# Editing a nanobody against a RusA family endonuclease

The target was a RusA family crossover junction endodeoxyribonuclease from Actinomycetes.

Target sequence, possibly one domain of the protein: MTSLWVPGHPAPQGSKRHIGGGRMIESSKALKPWRSLVALRARAAGFNLAPGPVAVSTEFVLRRPASAPKTSHVHAIRRPDVDKLVRAILDALTGIAYVDDSQVTHLYAGKRLAVSGEPSGALITVRSLA

Starting nanobody, numbered sequentially along the chain: QVQLVESGGGLVQPGGSLRLSCAASGFTLSNSFMNWYRQVPGQGLEWVTSIFDDDDPTYADSVKGRFTVSRDNPKSTVSLQMNSLKPEDTGVYYCMALGAFDRPFDHWGQGTQVTVSS

Backbone model:
């Protein structure tokens, strides 16, 4: 079992927008830099390609909106969607933790907002089930 | 079941020191992302420090150089050494384990009160 904390700003994957003529593009400009950082950190942490089924856990700490009340508990109930955050991680780990993300048979995920002063990022854990 | 229990809080004069302890049970402390937060009256919850790897803890700017977090995996404890305490450090201090593989939710302790006052 290998775990990794990646500091940064988690970006969603699979959010599309129309640009006319029936064409669509990825909405998040931050996606490629985020996936590259995740992949770089995963290689440095010594993830190995699993030959069989794996379980993946992703816990996201998201940046607190500037408009959030200082003294109130604020839940992460706005975009980005947790499943799109997971998609970015699973694709970033392909070729590092597993050959194909179809090997991921168990998936756990959560998201919350950072509290005052807390760095944002993602805690990623991969366990081989074979 | 997962349980976190903080201890070591109390009343101390400005400039004094306290050592908080967080006893963890029901999970393996190694490879866990462990955190300290504080609830300051009227200001909400603030992050204080995180430790994931024994060699690379991180600290809020307001406590850097004064606070030291450490982890004792065999004893299943996380400690927070607080030196040069200021009135602004007053609050309820919480230990937290970030959600992990077999425990998908964050787990919080009940908190320990730290009061820095003349």
């Amino acid at each position: 079992m290998t775990s990794l904390w990646v500091p940064g700003h988690p970006a969603p994957q699979g959010s599309k927008r129309h640009i006319g003529g029936g064409r669509m593009i990825e909405s998040s400009k931050a996606l490629k830099p985020w996936r590259s950082l995740v992949a770089l950190r995963a290689r440095a942490a010594g993830f190995n390609l699993a030959p069989g089924p794996v379980a993946v856990s992703t816990e996201f700490v998201l940046r607190r909106p500037a408009s959030a009340p200082k003294t109130s508990h604020v839940h992460a109930i706005r975009r980005p969607d947790v499943d799109k955050l997971v998609r970015a991680i699973l694709d970033a780990l392909t070729g590092i933790a597993y050959v194909d993300d179809s090997q991921v048979t168990h998936l756990y995920a959560g998201k919350r907002l950072a509290v005052s002063g807390e760095p944002s990022g993602a805690l990623i854990t991969v366990r081989s089930l074979a | 079941q997962v349980q976190l229990v903080e201890s070591g809080g109390g009343l101390v004069q400005p400039g004094g020191s306290l050592r908080l302890s967080c006893a963890a049970s029901g999970f393996t402390l190694s490879n866990s992302f462990m955190n300290w937060y504080r609830q300051v009256p009227g200001q909400g919850l603030e992050w204080v420090t995180s430790i994931f790897d024994d060699d690379d803890p991180t600290y809020a700017d307001s406590v850097k150089g004064r606070f030291t977090v450490s982890r004792d995996n065999p004893k299943s404890t996380v400690s927070l050494q607080m030196n040069s305490l200021k009135p602004e450090d007053t609050g309820v201090y919480y230990c937290m384990a970030l959600g992990a593989f077999d425990r998908p939710f964050d787990h919080w302790g009940q908190g320990t009160q730290v009061t820095v006052s003349s």

All structures and outcomes described here were computed rather than measured, and real binding may differ.

## Trial 1: F52D

Applied to the starting design, the first baseline, F52D was predicted to disfavor binding strongly. The binder's Phe52, in CDR2, had rested against target residues Ser3, Leu4, Trp5 and Leu123, whereas the aspartate variant could not be placed reliably. A short, charged side chain was probably a poor cover for this largely nonpolar patch. The edit was dropped.

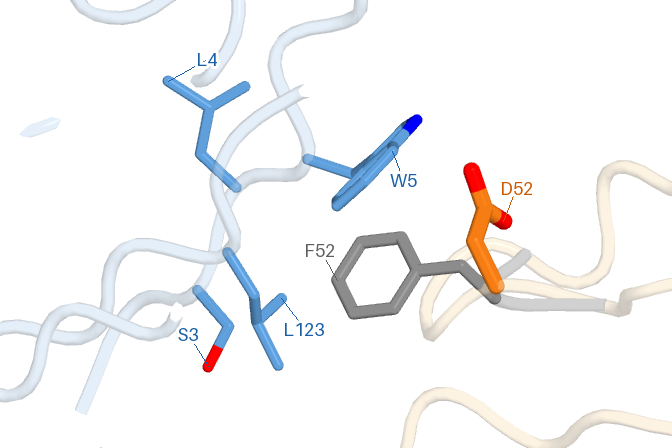
F52D laid onto the baseline pose, with the old side chain gray, the new one orange, and target residues Ser3, Leu4, Trp5 and Leu123 blue. Only one of the repeated predictions is pictured each time, with dashes for its possible hydrogen bonds; the text follows the consensus of the predictions, so the two can differ.

## Trial 2: F52D, G99Q, F101Y

The computed outcome of F52D, G99Q and F101Y was a greatly destabilized complex. In the binder's CDR3, Gly99 had grazed target Glu59 and Leu123, while Phe101 had lain on target Ala55, Ser57, Tyr108 and Arg127. No dependable pose emerged. Because F52D alone had done the same, little could be learned about the other edits, and none was kept.

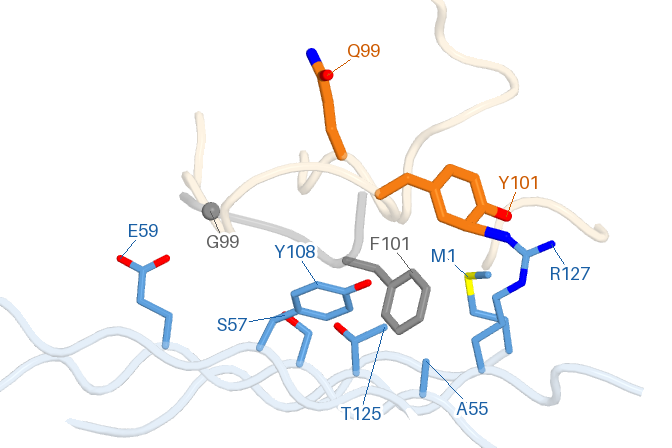
F101Y and G99Q, with target residues including Ala55, Ser57, Glu59, Tyr108 and Arg127.

## Trial 3: F52Y, G99V, R103D

After F52Y, G99V and R103D, predicted binding was sharply reduced. The edits added a hydroxyl to the ring beside target Trp5, replaced a flexible glycine, and reversed a CDR3 charge that had no steady partner on the target. Without a credible pose, the contacts could not identify the cause. The baseline stood.

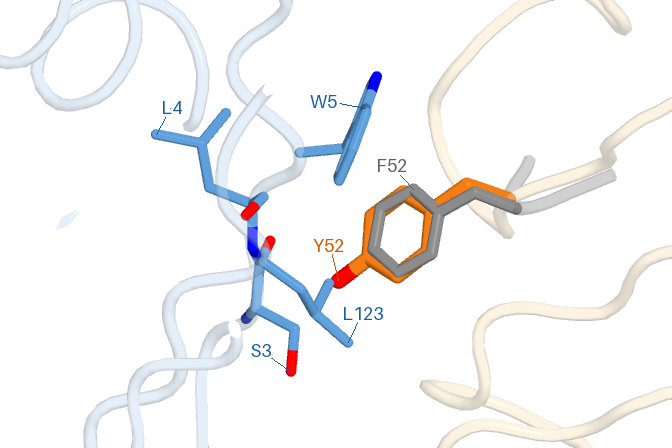
F52Y, with target Ser3, Leu4, Trp5 and Leu123.

## Trial 4: N31Y, D53S, L98Q

Judged against the baseline, the variant with N31Y, D53S and L98Q had a much firmer predicted hold. In CDR1, Asn31 had only brushed target Ser3, whereas Tyr31 packed against target Met1. In CDR3, Leu98 had lain against target Glu59 and Leu123; Gln98 stayed on Glu59 and hydrogen-bonded to target Arg112. An amide plausibly suited these charged neighbors better than a hydrocarbon. Binder position 53 made no steady contact in either form.

Elsewhere, the binder's Phe101 reached target Met1 and its Phe105 reached target Glu59, while its Asp106 lost a salt bridge to Arg112. No single edit could be credited, and all three entered the baseline.

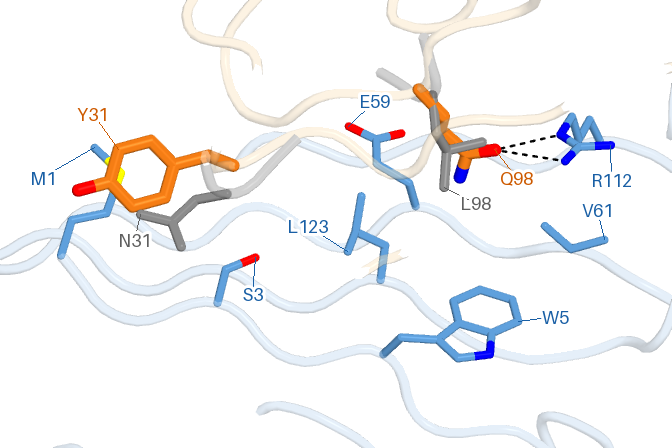
L98Q and N31Y, with target residues including Met1, Ser3, Glu59, Arg112 and Leu123.

## Trial 5: D106T

D106T left the modelled hold tighter than the baseline's. The binder's Asp106, in CDR3, no longer had a stable partner, and threonine merely skimmed target Arg112. Since the aspartate had sat near target Glu59 in the starting design, the gain may have come from easing repulsion between like charges. The edit was carried forward.

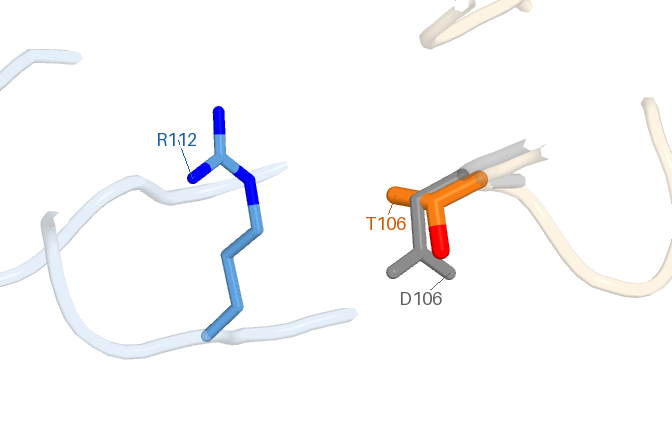
D106T, with target Arg112.

## Trial 6: F33Y, F101S

Applied to the baseline, F33Y and F101S strongly disfavored predicted binding. In CDR1, Tyr33 preserved the packing on target Trp5 and Leu123 and added a hydrogen bond to Trp5. Phe101 had covered target Met1, Ala55, Val56, Ser57, Tyr108, Thr125 and Arg127, but serine held none of them, and neighboring CDR3 residues also lost contacts. Removing that ring was the likelier cause, although the pair was not separated. Both edits were discarded.

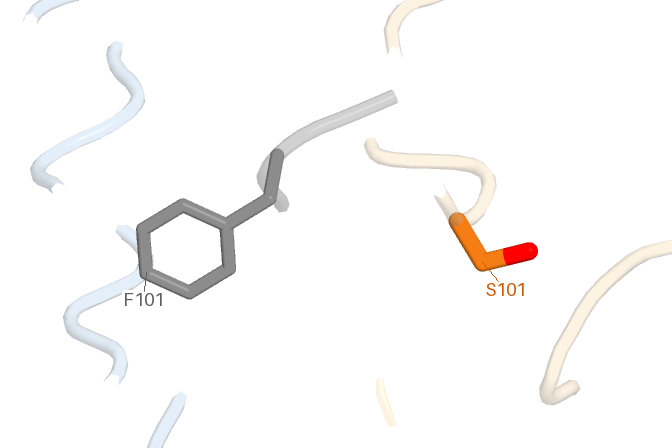
F101S, with the old binder laid onto the new pose and no target residue near enough to draw.

## Trial 7: P104E

P104E was predicted to destabilize the complex. Neither residue at this CDR3 position touched the target steadily, but binder Arg103 left target Tyr108 as binder Phe105 gained target Lys111. The effect was presumably indirect, through loss of proline's rigidity or the added negative charge. Proline was retained.

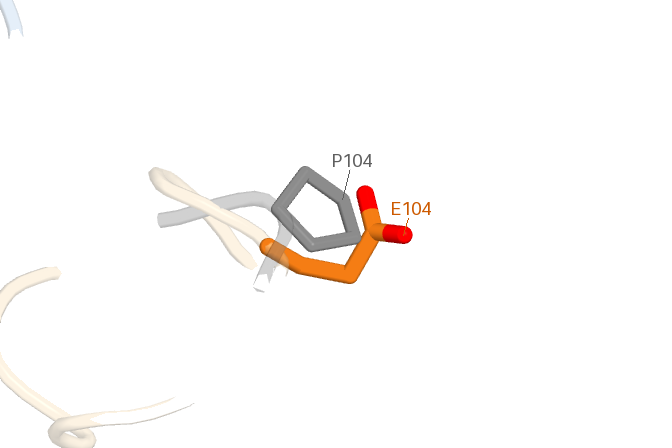
P104E, with no target residue near enough to draw.

## Trial 8: F101Y

After F101Y alone, computed binding was greatly reduced. The binder's Phe101 had spread across the target surface around Ala55, Ser57 and Tyr108, while tyrosine made no lasting contact. The two differ only by a hydroxyl, suggesting that this site preferred a plain ring, perhaps because burying a polar group is costly. The baseline kept phenylalanine.

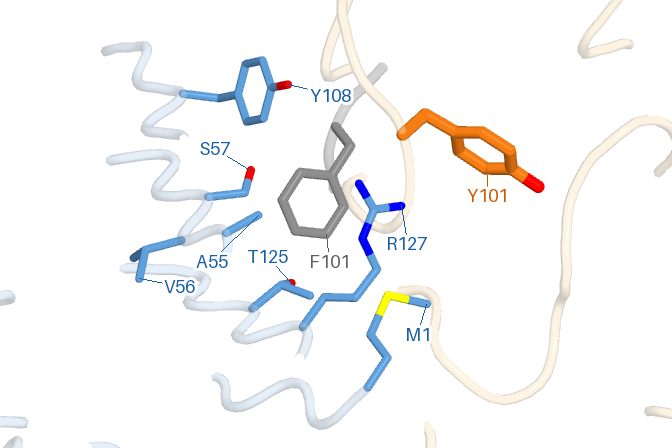
F101Y, with target residues including Met1, Ala55, Ser57, Tyr108 and Arg127.

## Trial 9: F52Y

Judged against the baseline, the F52Y variant's predicted hold was neither appreciably firmer nor looser. Tyrosine kept the packing on target Ser3, Leu4, Trp5 and Leu123, and added hydrogen bonds to Ser3 and to the backbone of Ser3 and Leu4. These may only have repaid the cost of taking the hydroxyl out of water. The edit was not adopted, but it suggested that the loss in trial 3 had involved the other edits or the earlier baseline.

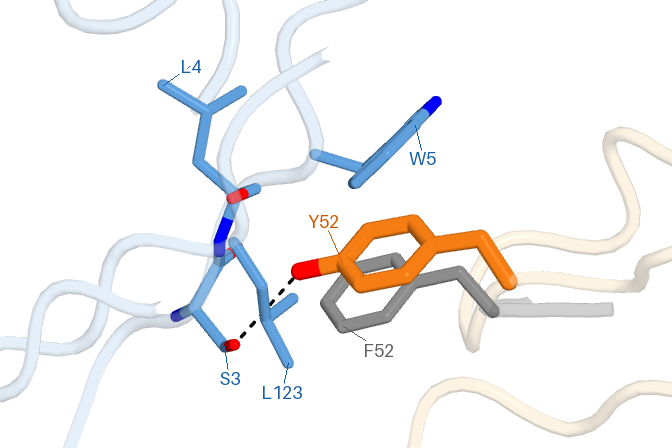
F52Y, with target Ser3, Leu4, Trp5 and Leu123.

## Trial 10: G99Y, A100P

G99Y and A100P left the binder's expected hold tighter. Their own contacts changed little: Tyr99 grazed target Glu59, as glycine had, along with Leu123, and Pro100 took over alanine's place on target Thr125. Nearby, binder Gln98 gained a hydrogen bond to the Glu59 backbone, the backbone of binder Phe101 bonded to target Ser57, and binder Phe105 reached target Lys111. The binder's Tyr37 lost its bond to target Arg112, and its Arg103 left target Tyr108.

Both edits restrict backbone freedom, so together they may have steadied CDR3 in a useful shape. Both joined the baseline.

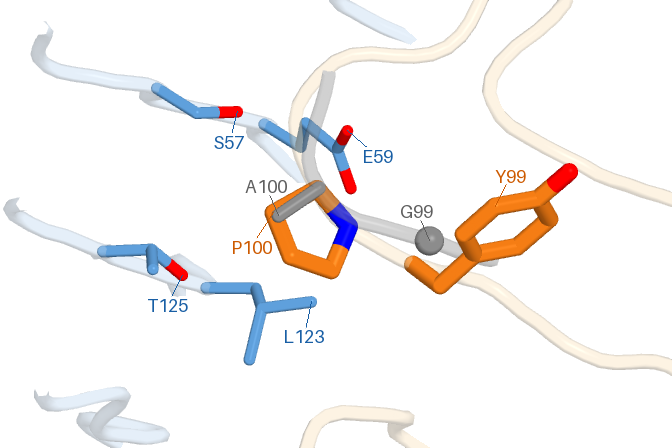
A100P and G99Y, with target Ser57, Glu59, Leu123 and Thr125.

## Trial 11: F33P, F52Y

Applied to this baseline, F33P and F52Y were predicted to disfavor binding. Pro33 kept target Leu123 but lost Trp5, while Tyr52 retained only Trp5. The binder's Gln98 also lost its hydrogen bonds to target Glu59 and Arg112. Since F52Y had been tolerated in trial 9, losing the ring at position 33 was the more probable cause. Neither edit was kept.

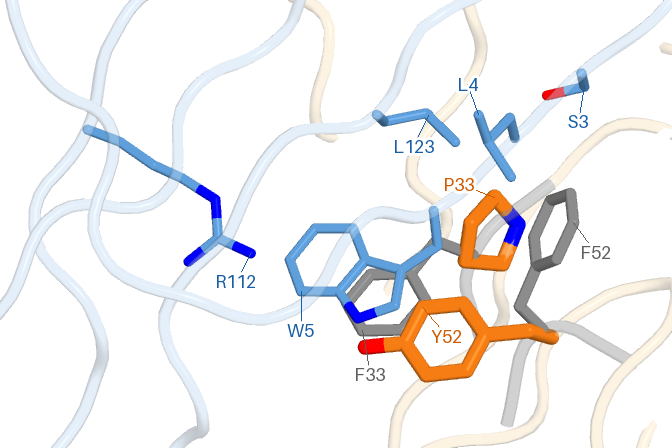
F52Y and F33P, with target Ser3, Leu4, Trp5, Arg112 and Leu123.

## Trial 12: F33A, N35Y, F101Y

The modelled outcome of F33A, N35Y and F101Y was a far less stable complex. Ala33 lost target Trp5, and the binder's unedited Phe52 came away from target Ser3, Leu4 and Leu123, hinting that the two rings had supported each other. Tyr101 retained only target Met1 and Arg127, hydrogen-bonding to the latter. CDR1 position 35 grazed target Arg112 and Glu118 both before and after. The set was rejected.

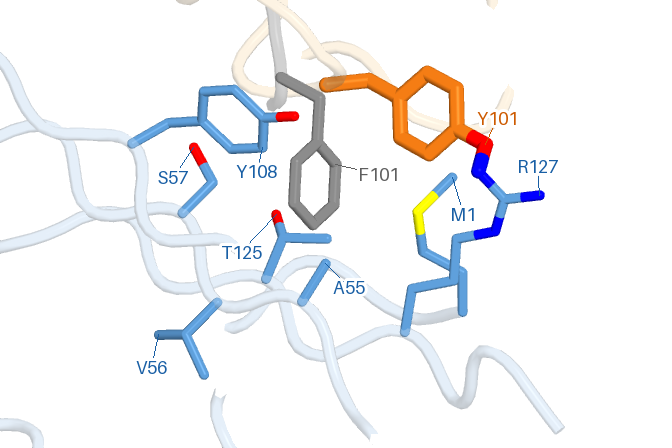
F101Y, with target residues including Met1, Ser57, Tyr108 and Arg127.

## Trial 13: Q98S, Y99V

After Q98S and Y99V, predicted binding was essentially unchanged. Ser98 hydrogen-bonded to target Glu59 but lacked glutamine's bond to target Arg112, which the binder's Tyr37 engaged again. Val99 gave up tyrosine's faint contacts. Binder Pro100 gained target Leu123, and binder Phe105 traded target Lys111 and Arg112 for Thr58. Gains and losses apparently balanced, and the baseline stayed.

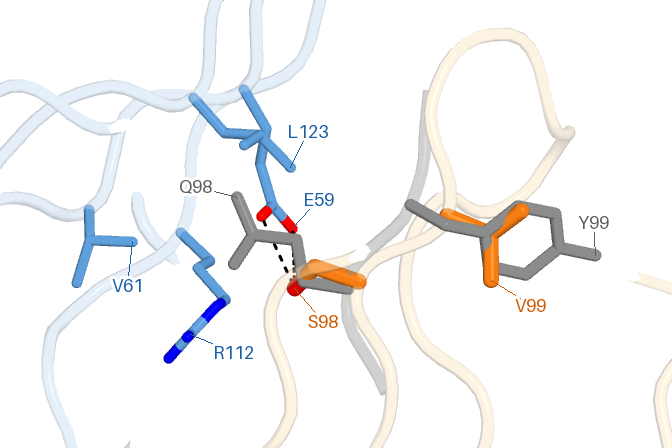
Q98S and Y99V, with target Glu59, Val61, Arg112 and Leu123.

## Trial 14: Y31V, M96E, P100N

Judged against the baseline, the variant with Y31V, M96E and P100N had a far looser computed hold. Binder Tyr31 had packed on target Met1 and Ser3, with a backbone hydrogen bond to Ser3. In CDR3, Met96 had brushed target Arg112 and Pro100 had rested on target Thr125. The variant had no trustworthy pose, so lost packing, added charge and a looser loop all remained possible causes. The edits were dropped.

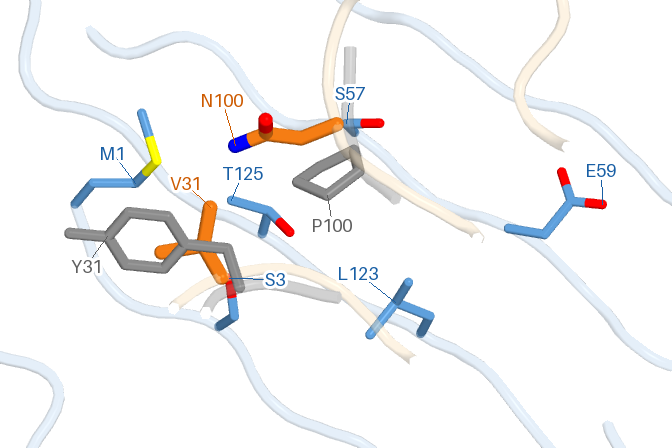
P100N and Y31V, with target residues including Met1, Ser3 and Thr125.

## Trial 15: F52I, Y99K, F101Y

F52I, Y99K and F101Y left the predicted hold much looser. Ile52 reached only Trp5 of the target patch that phenylalanine had covered, and Lys99 grazed target Glu59 without forming a salt bridge. This time Tyr101 stayed seated and hydrogen-bonded to the backbone of target Ala55, Thr125 and Arg127. However, its own backbone bond to target Ser57 disappeared, as did binder Gln98's bond to the Glu59 backbone. The new bonds evidently did not offset the combined costs, and the baseline stood.

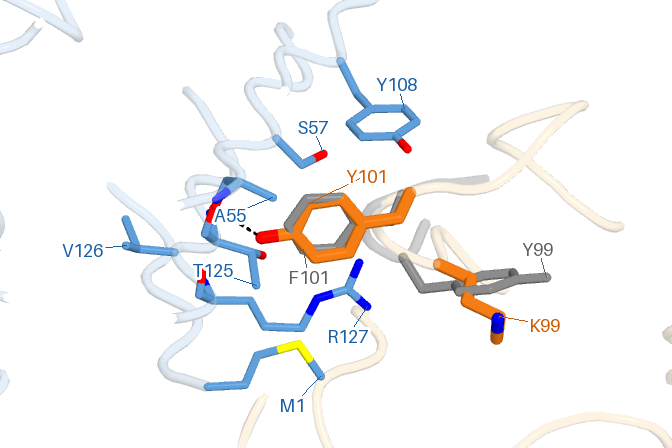
F101Y and Y99K, with target residues including Ala55, Ser57, Thr125 and Arg127.

## Trial 16: F33H, F101Q, F105P

Applied to the baseline, F33H, F101Q and F105P heavily disfavored modelled binding. His33 still packed on target Trp5 and Leu123, but Gln101 had no steady contact. Phe105 had covered target Glu59, Gly110, Lys111 and Arg112, of which proline kept only Glu59. The binder shifted, parting its Leu45 from target Val115 and its Gln98 from Glu59, which suggested that the CDR3 rings had helped fix its orientation. None of the edits was kept.

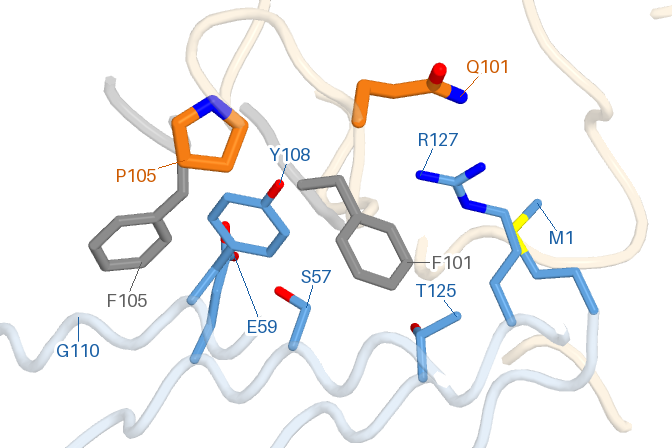
F101Q and F105P, with target residues including Ser57, Glu59, Tyr108 and Gly110.

## What the predictions favored

The best design was the baseline reached in trial 10. It carried N31Y, D53S, L98Q, G99Y, A100P and D106T, and was predicted to bind far better than the start, through a confidently modelled interface.

Final sequence: QVQLVESGGGLVQPGGSLRLSCAASGFTLSYSFMNWYRQVPGQGLEWVTSIFSDDDPTYADSVKGRFTVSRDNPKSTVSLQMNSLKPEDTGVYYCMAQYPFDRPFTHWGQGTQVTVSS

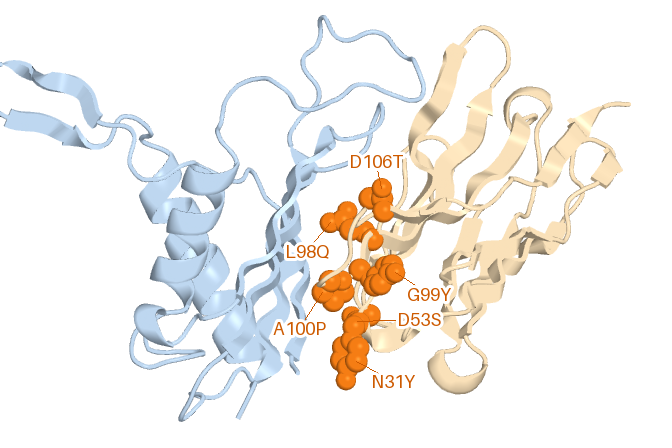
The whole final complex, with the target pale blue, the binder pale orange, and side chains that differ from the start as orange spheres.

The predictions favored aromatic rings laid across the target's strands. Binder position 101 did best with phenylalanine, on the surface around target Ala55, Ser57 and Tyr108. Rings at binder positions 33 and 52 shared target Trp5 and Leu123, with tyrosine tolerated at 52 as a lone edit. Binder Tyr31 covered the target's N-terminus, and binder Phe105 covered target Glu59 and Gly110 to Arg112. The framework's Tyr37, Leu45 and Trp47 held the target loop from Val115 to Pro119, though they were never varied.

Near target Glu59 and Arg112, the favored designs had neutral polar residues at binder positions 98 and 106, and they kept prolines at 100 and 104. The changes to avoid were acidic residues at binder positions 52 and 104, any tested replacement of Phe101, and probably small side chains at 33. Extra hydrogen bonds did not rescue variants that had given up aromatic packing.